# Fitting a nanobody to a fungal cytochrome b5 domain

How do you grip a surface where aromatic rings and greasy side chains lie among lysines, acids and exposed backbone? A binder has to cover the nonpolar parts while leaving each polar group a partner, either water or an atom of its own. That is the problem posed by the helices and loops of our target, a fungal cytochrome b5 heme-binding domain-containing protein.

Here is the target: MMEPTTKPTHPPKDDPISVDDLKQFDGSDESKPVYVAVKGDIFDVSPKREMYAPGKGYHIFAGKDGSRGLGMSSLKPEDAVSDYSTLDDKQLKVLNDWHAYYTKRYNIVGKVVQS

And here is the starting nanobody: QVQLVESGGALVQPGGSLRLSCAASGFTSSLYVSRWYRQAPGKEREWVATIMYFGGPKAYEDSVKGRFTISRDDARNTVYLQMNSLKPEDTAVYYCAKESWNESTGKYYESWGQGTQVTVSS

Predicted starting complex, target first:
């Protein structure tokens, strides 16, 4: 398994951040951090901005909760949505592995709340 | 325009190992998801493993976890499937697939190789 190249610098936070507010952190504004939400937890992925900024590989997950797409290992924009109720058991395991992957590498800065 | 060629399939005894390769040719600088599938005689094609470029967890079908490892060599545009502790039920044609999405054109692409035969038999 690939070893982490970054680590969290503080314990998880649970500050509420709305879906609409989350959109501001999609990497388009270089003065703001880049956030990715997974299963409702918001990760600060700014240490790896080069992977999430516009035109970069994982940008479709930036500024949103794209949990379904992560569980599906899908790069289709229509799959990058928060409702992962359609995932089968194997896909849910993949999503949980992504959550663990992010938890080992990035700070959790809040939780997504309904807008 | 991306072409995929699998190689490394062979006849091996139970407990043996094989390394499959999936070499991509053509322009492949876009982000891709690479997957291995397999199809045993009389069965539907089943997913085996997935690796996303740029990192992230690798994903495996339950029956191959701990025995198979997907990996990549970006310099060679090649994805590998290392198969250890092979069992007769692993006998199948193994296919690699590469999926990409082009943000500029909004087009989705899926490419498949022709497959490589793995036979596990004593």

Every structure and every change in binding you will meet is computed, and none is measured. We rank each design against the best so far, the incumbent, from which it is made. Numbering runs sequentially along each chain and follows no antibody scheme.

## CDR3 and its surroundings

We begin with S30D+W101Y. In the binder, S30 of CDR1 has no stable partner, while W101 of CDR3 rests on target P77. The prediction puts this design about level with the start, which remains the incumbent. D30 finds no partner either, and the tyrosine still meets P77, so a smaller ring seems able to cover that proline.

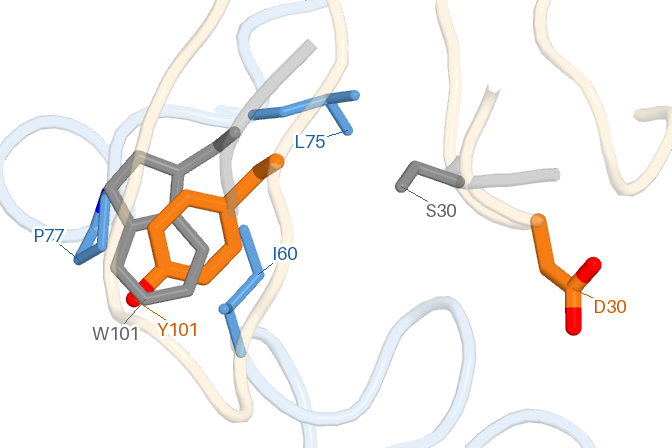
S30D+W101Y beside target I60, L75 and P77, with old side chains in gray, new ones in orange and target residues in blue. In every panel, a dashed line is a polar contact in that particular model; the discussion ignores those that don't recur across predictions.

Now take E103Y, where the CDR3 glutamate only grazes target G55 and H59. The predicted ranking hardly moves, and we keep the glutamate. The tyrosine does lie against target P54 and G55, but added contact need not be a net gain.

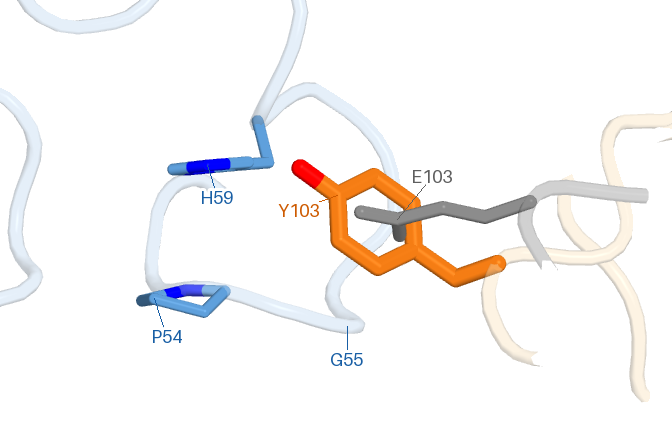
E103Y with target P54, G55 and H59.

R35Q+Y108W changes a CDR1 arginine that hydrogen-bonds to the backbone of target S73, and a CDR3 tyrosine that leans on target K76. This design comes out behind in the prediction. It has no reliable pose, so we cannot read new contacts or divide the blame between the swaps.

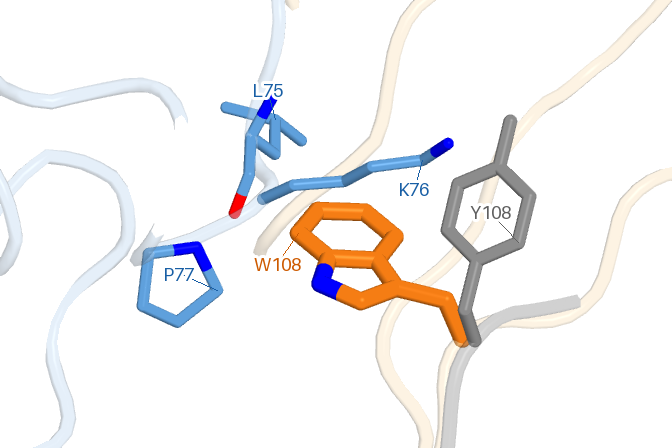
Y108W, with the variant laid onto the earlier design's pose, near target L75, K76 and P77.

## Around the target's Y58 loop

L31A trims a CDR1 leucine that touches target G57, Y58 and L75. The alanine comes out ahead in the prediction, giving us a new incumbent.

A31 keeps G57 and Y58 but lets go of L75, and the pose shifts. Binder F54 gains a backbone hydrogen bond to target Y101, while binder W101 leaves target P77. Perhaps the leucine's bulk keeps the nanobody from settling into a better position.

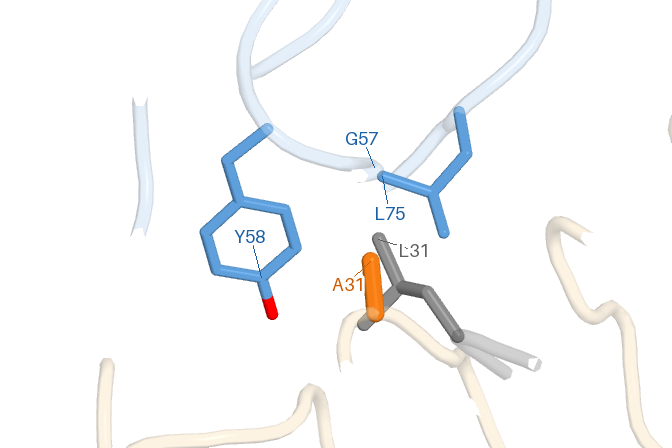
L31A with target G57, Y58 and L75.

On that background comes F54E+W101Y. F54, in CDR2, sits against target M51, Y58, W98 and Y101 and has the backbone bond we just saw; binder W101 now lies on target K56 and G57. The prediction places the pair ahead, and both swaps carry forward.

E54 touches target M2 instead, and its neighbour, binder Y53, picks up target W98 and Y101. Binder M52 gains a backbone hydrogen bond to target Y58. The binder's new Y101 covers target L75 and P77, though binder E103 loses a salt bridge to target K56. A charge is costly to bury, so glutamate may stay outside the aromatic patch and leave room for Y53. Still, this design cannot credit either swap alone.

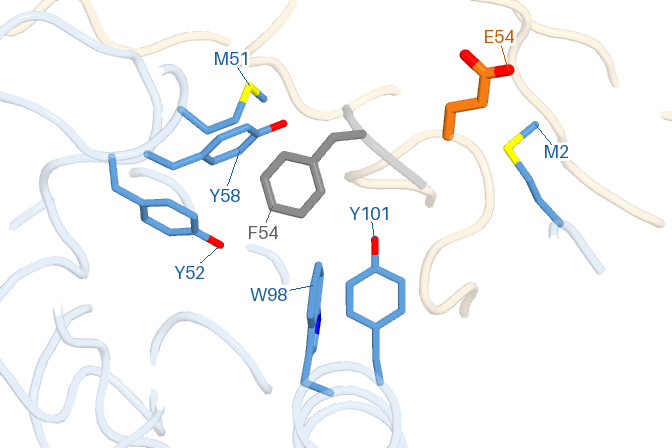
F54E with target M2, M51, Y58, W98 and Y101.

With E54Y, that glutamate beside target M2 becomes a tyrosine. Here the design comes out behind in the prediction. Y54 reaches target M51, G57 and Y58, and binder G55 gains a backbone hydrogen bond to Y58. But Y58 loses its contacts with binder A31 and Y53, and its bond to the backbone of binder M52. A ring at 54 appears to compete with its own neighbours.

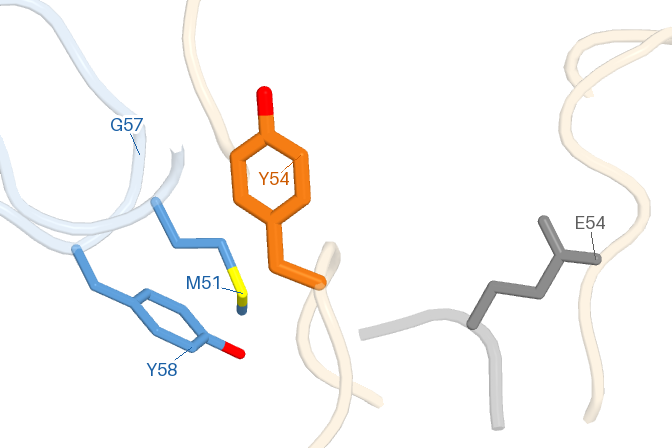
E54Y, with the old binder laid onto the new pose, beside target M51, G57 and Y58.

## The surface around target W98

A59Y puts a ring in place of a CDR2 alanine that just brushes target V94. In the prediction it falls far behind. Y59 presses on target V94 and D97, but the binder's framework W47 comes off target K90, and binder M52 off target L75. The likely reading is that the ring wedges nearby surfaces apart.

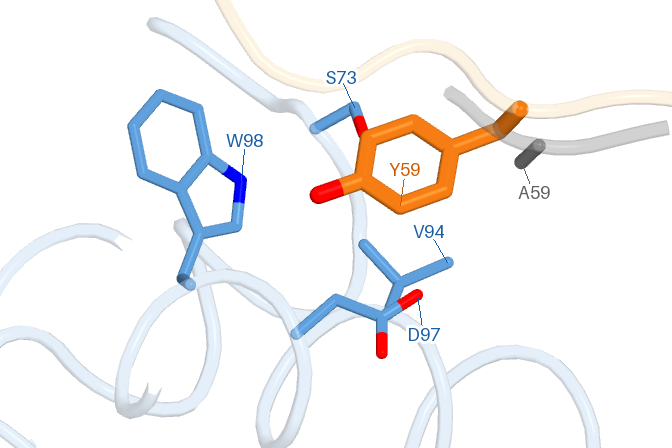
A59Y with target S73, V94, D97 and W98.

Consider Y53L. This CDR2 tyrosine nestles among target M51, Y58, W98 and Y101 and hydrogen-bonds to target Y52. Leucine comes out ahead in the prediction and joins the incumbent.

It keeps the same nonpolar partners without the hydrogen bond. A buried hydroxyl must give up water to make such a bond, so the net reward can be small, and a compact, branched side chain may simply fit this hollow better.

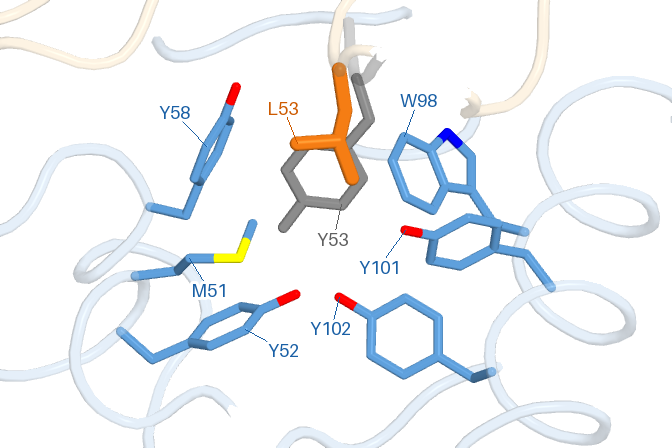
Y53L among target M51, Y52, Y58, W98 and Y101.

Over in CDR1, V33Y replaces a valine resting on target S73 and L75. The prediction leaves this design far behind the incumbent. The tyrosine extends to target Y58, S74 and W98 as well, and binder Y32 gains a backbone hydrogen bond to Y58. Meanwhile binder M52 loses its packing against Y58 and S74, which suggests that the ring takes space the methionine uses better.

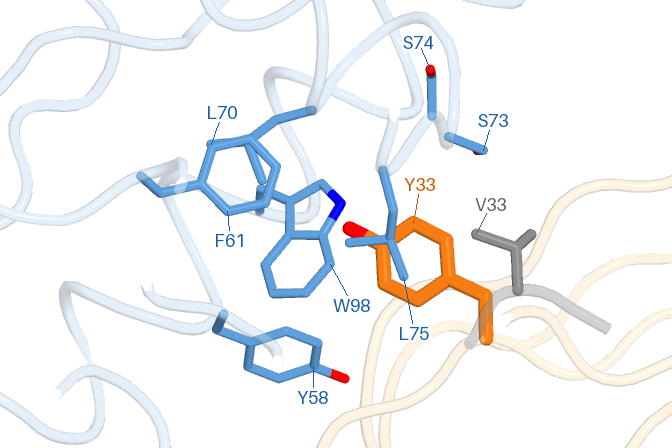
V33Y with target Y58, S73, S74, L75 and W98.

L53F returns us to the leucine among target M51, Y58, W98 and Y101. Phenylalanine comes out behind in the prediction, so leucine stays. The partners are unchanged, and contacts alone do not explain the result. Since both tyrosine and phenylalanine trail leucine, size or shape is a likelier cause than the hydroxyl alone.

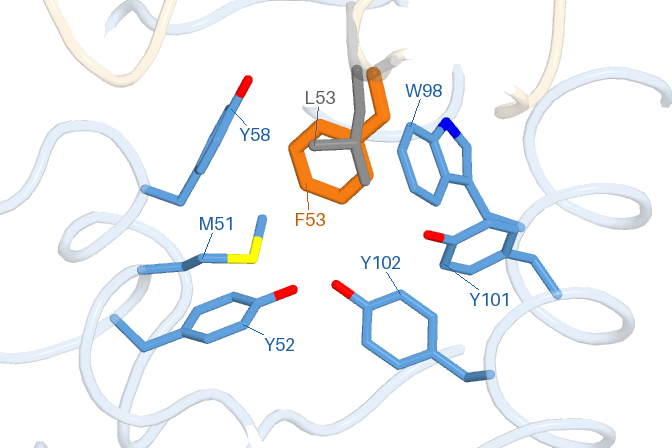
L53F among target M51, Y58, W98 and Y101.

E54W+K58M alters the glutamate by target M2 and a CDR2 lysine that skims target V94. Together they land far behind in the prediction. W54 meets target M51, which binder L53 loses, and M58 holds nothing steadily. Binder E61 gains a salt bridge to target K90, but binder W47 leaves K90 and binder M52 leaves target S74. This fits the idea of a ring at 54 crowding its neighbours, although K58M may share the cost.

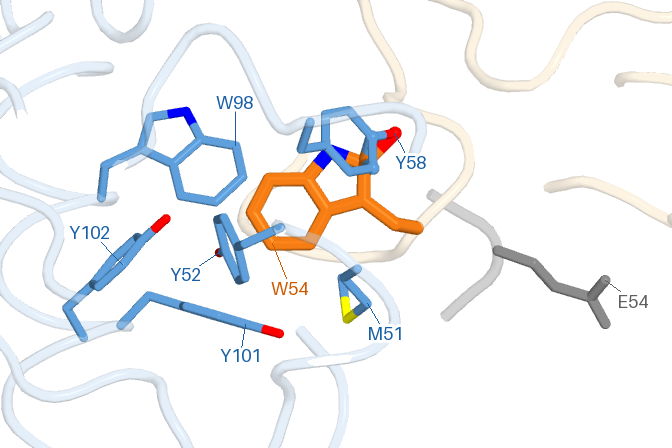
E54W, with the old binder laid onto the new pose, near target M51, Y58, W98 and Y101.

## The target's S73 loop and the neighbouring helix

Here is R35Q by itself, replacing the arginine bonded to the backbone of target S73. It comes out far behind in the prediction. Glutamine makes no lasting contact, and binder V33 loses S73 too. Although glutamine can donate hydrogen bonds, it is probably too short to deliver one here.

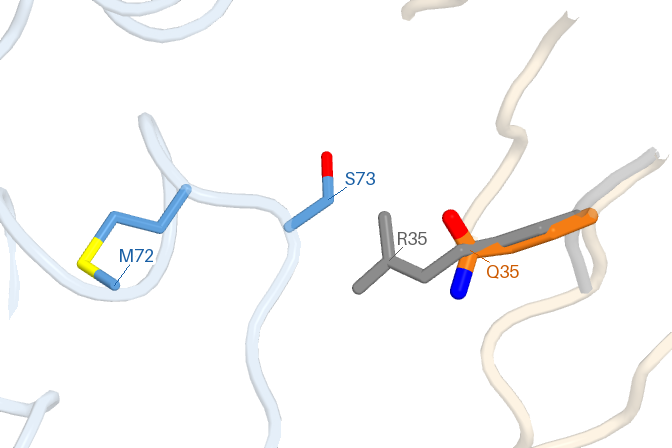
R35Q with target M72 and S73.

G56S adds a side chain to a CDR2 glycine that scarcely reaches target Y101. The prediction ranks serine behind glycine. S56 touches target W98 and Y101, and binder Y32 gains a backbone hydrogen bond to target Y58, yet binder M52 slips off target S74. Even a small side chain may nudge the loop, or restrict a backbone shape that glycine adopts easily.

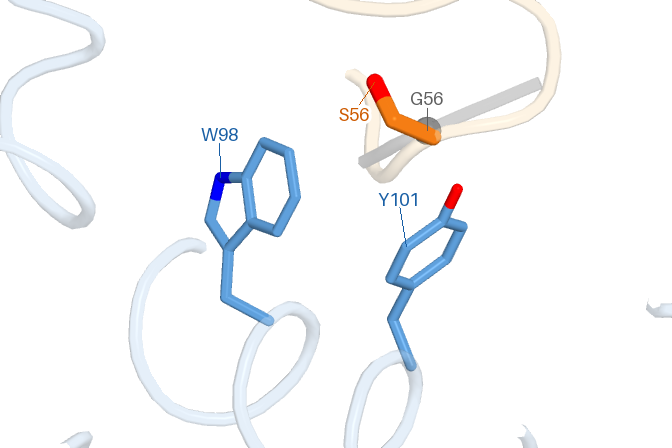
G56S with target W98 and Y101.

Y108G removes the CDR3 ring that lies along target K76. The two designs run roughly even in the prediction, and the incumbent keeps its tyrosine. Glycine has no regular partner, and binder M52 no longer packs against target Y58. Apparently the contact with K76 contributes little on balance.

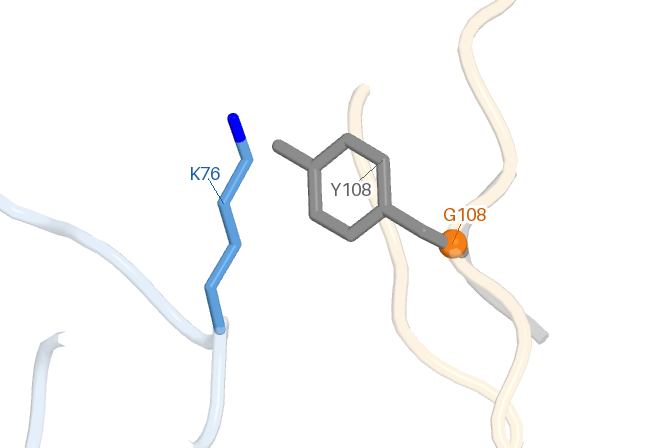
Y108G with target K76.

In R35Y, the arginine that bonds to target S73's backbone gives way to a ring with a hydroxyl. This one trails far behind in the prediction. Tyrosine makes only glancing contact with S73, and the hydrogen bond is gone. Taken with glutamine, that suggests the site needs arginine's combination of reach, flexibility and a charged donor group.

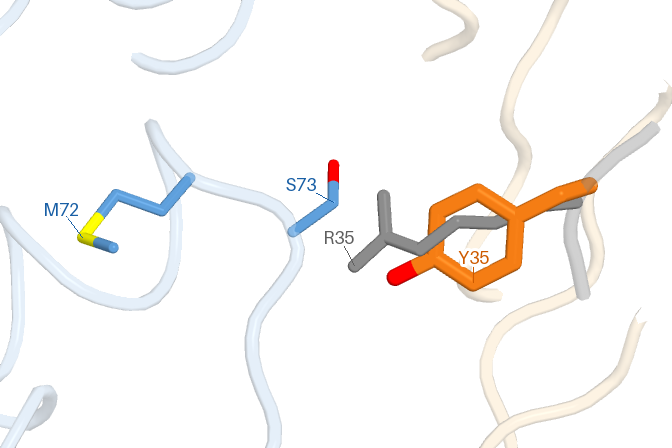
R35Y with target M72 and S73.

P57L+Y101I changes two binder loops. P57 in CDR2 lies against target D97, W98 and Y101, while the binder's own Y101 covers target I60, L75 and P77. The pair comes out far behind in the prediction.

L57 keeps D97 and W98 but loses target Y101, and I101 touches target G57 instead. New links appear: binder L53's backbone bonds to target Y58, binder E54 meets target M51, and binder E99 bonds to the backbone of target L75. Binder M52, however, loses target S74 and both its bond and its packing with Y58. The interface seems to rearrange at the methionine's expense, and either swap could be responsible.

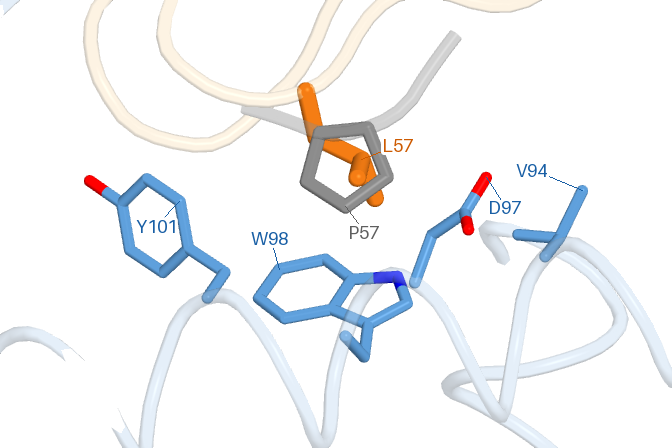
P57L with target V94, D97, W98 and Y101.

M52I+P57F changes that methionine itself, which touches target Y58, S73, S74, L75 and W98 and bonds to Y58 through its backbone, along with the proline on target D97, W98 and Y101. The prediction sets this design far behind. No trustworthy pose emerges, so we have no contacts to inspect. Isoleucine is shorter and stiffer than methionine, and phenylalanine adds bulk while removing proline's backbone constraint; either might spoil the fit.

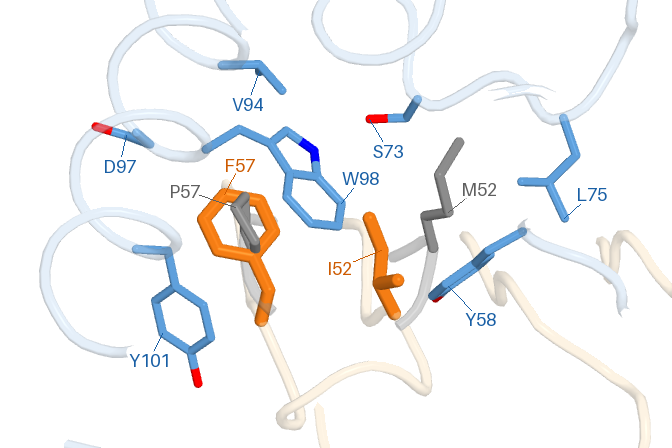
M52I+P57F with target Y58, S73, L75, D97, W98 and Y101.

## The whole interface

The best design of the series is L31A+Y53L+F54E+W101Y. It comes out far ahead of the start in the prediction, with a confidently modelled interface.

Its sequence is: QVQLVESGGALVQPGGSLRLSCAASGFTSSAYVSRWYRQAPGKEREWVATIMLEGGPKAYEDSVKGRFTISRDDARNTVYLQMNSLKPEDTAVYYCAKESYNESTGKYYESWGQGTQVTVSS

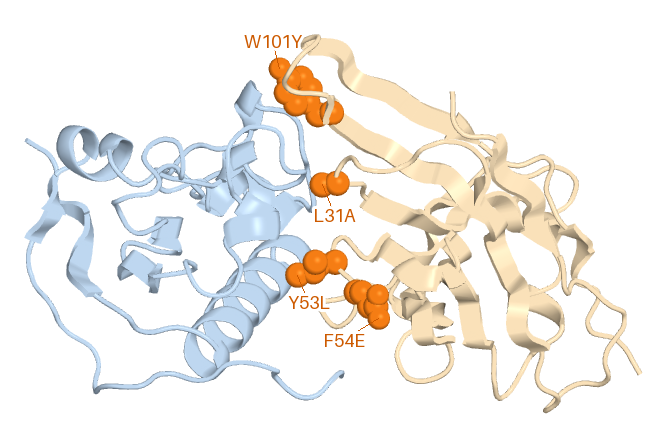
The whole final complex, with the target in pale blue, the binder in pale orange and the side chains of L31A+Y53L+F54E+W101Y as orange spheres.

So what does this target want? At the centre, the predictions favor nonpolar CDR2 side chains of modest size: a flexible M52 spanning target Y58, L75 and W98, a leucine at 53 in the aromatic hollow, and P57 against the helix bearing target W98. The case for M52 and P57 rests on contacts and paired swaps. The case for binder R35, reaching to the backbone of target S73, is direct, since both single replacements fall far behind.

Around that centre, the predictions favor small binder residues, namely A31, V33, G56 and A59, and glutamate over a ring at 54. CDR3 looks more tolerant: its Y101 covers target I60, L75 and P77, but the single swaps at 103 and 108 change little.

What they advise against is aromatic bulk at binder positions 33, 53, 54 and 59, a serine in place of G56, and the loss of R35. On this surface, the predictions favor side chains that fill their own space and leave their neighbours' contacts intact.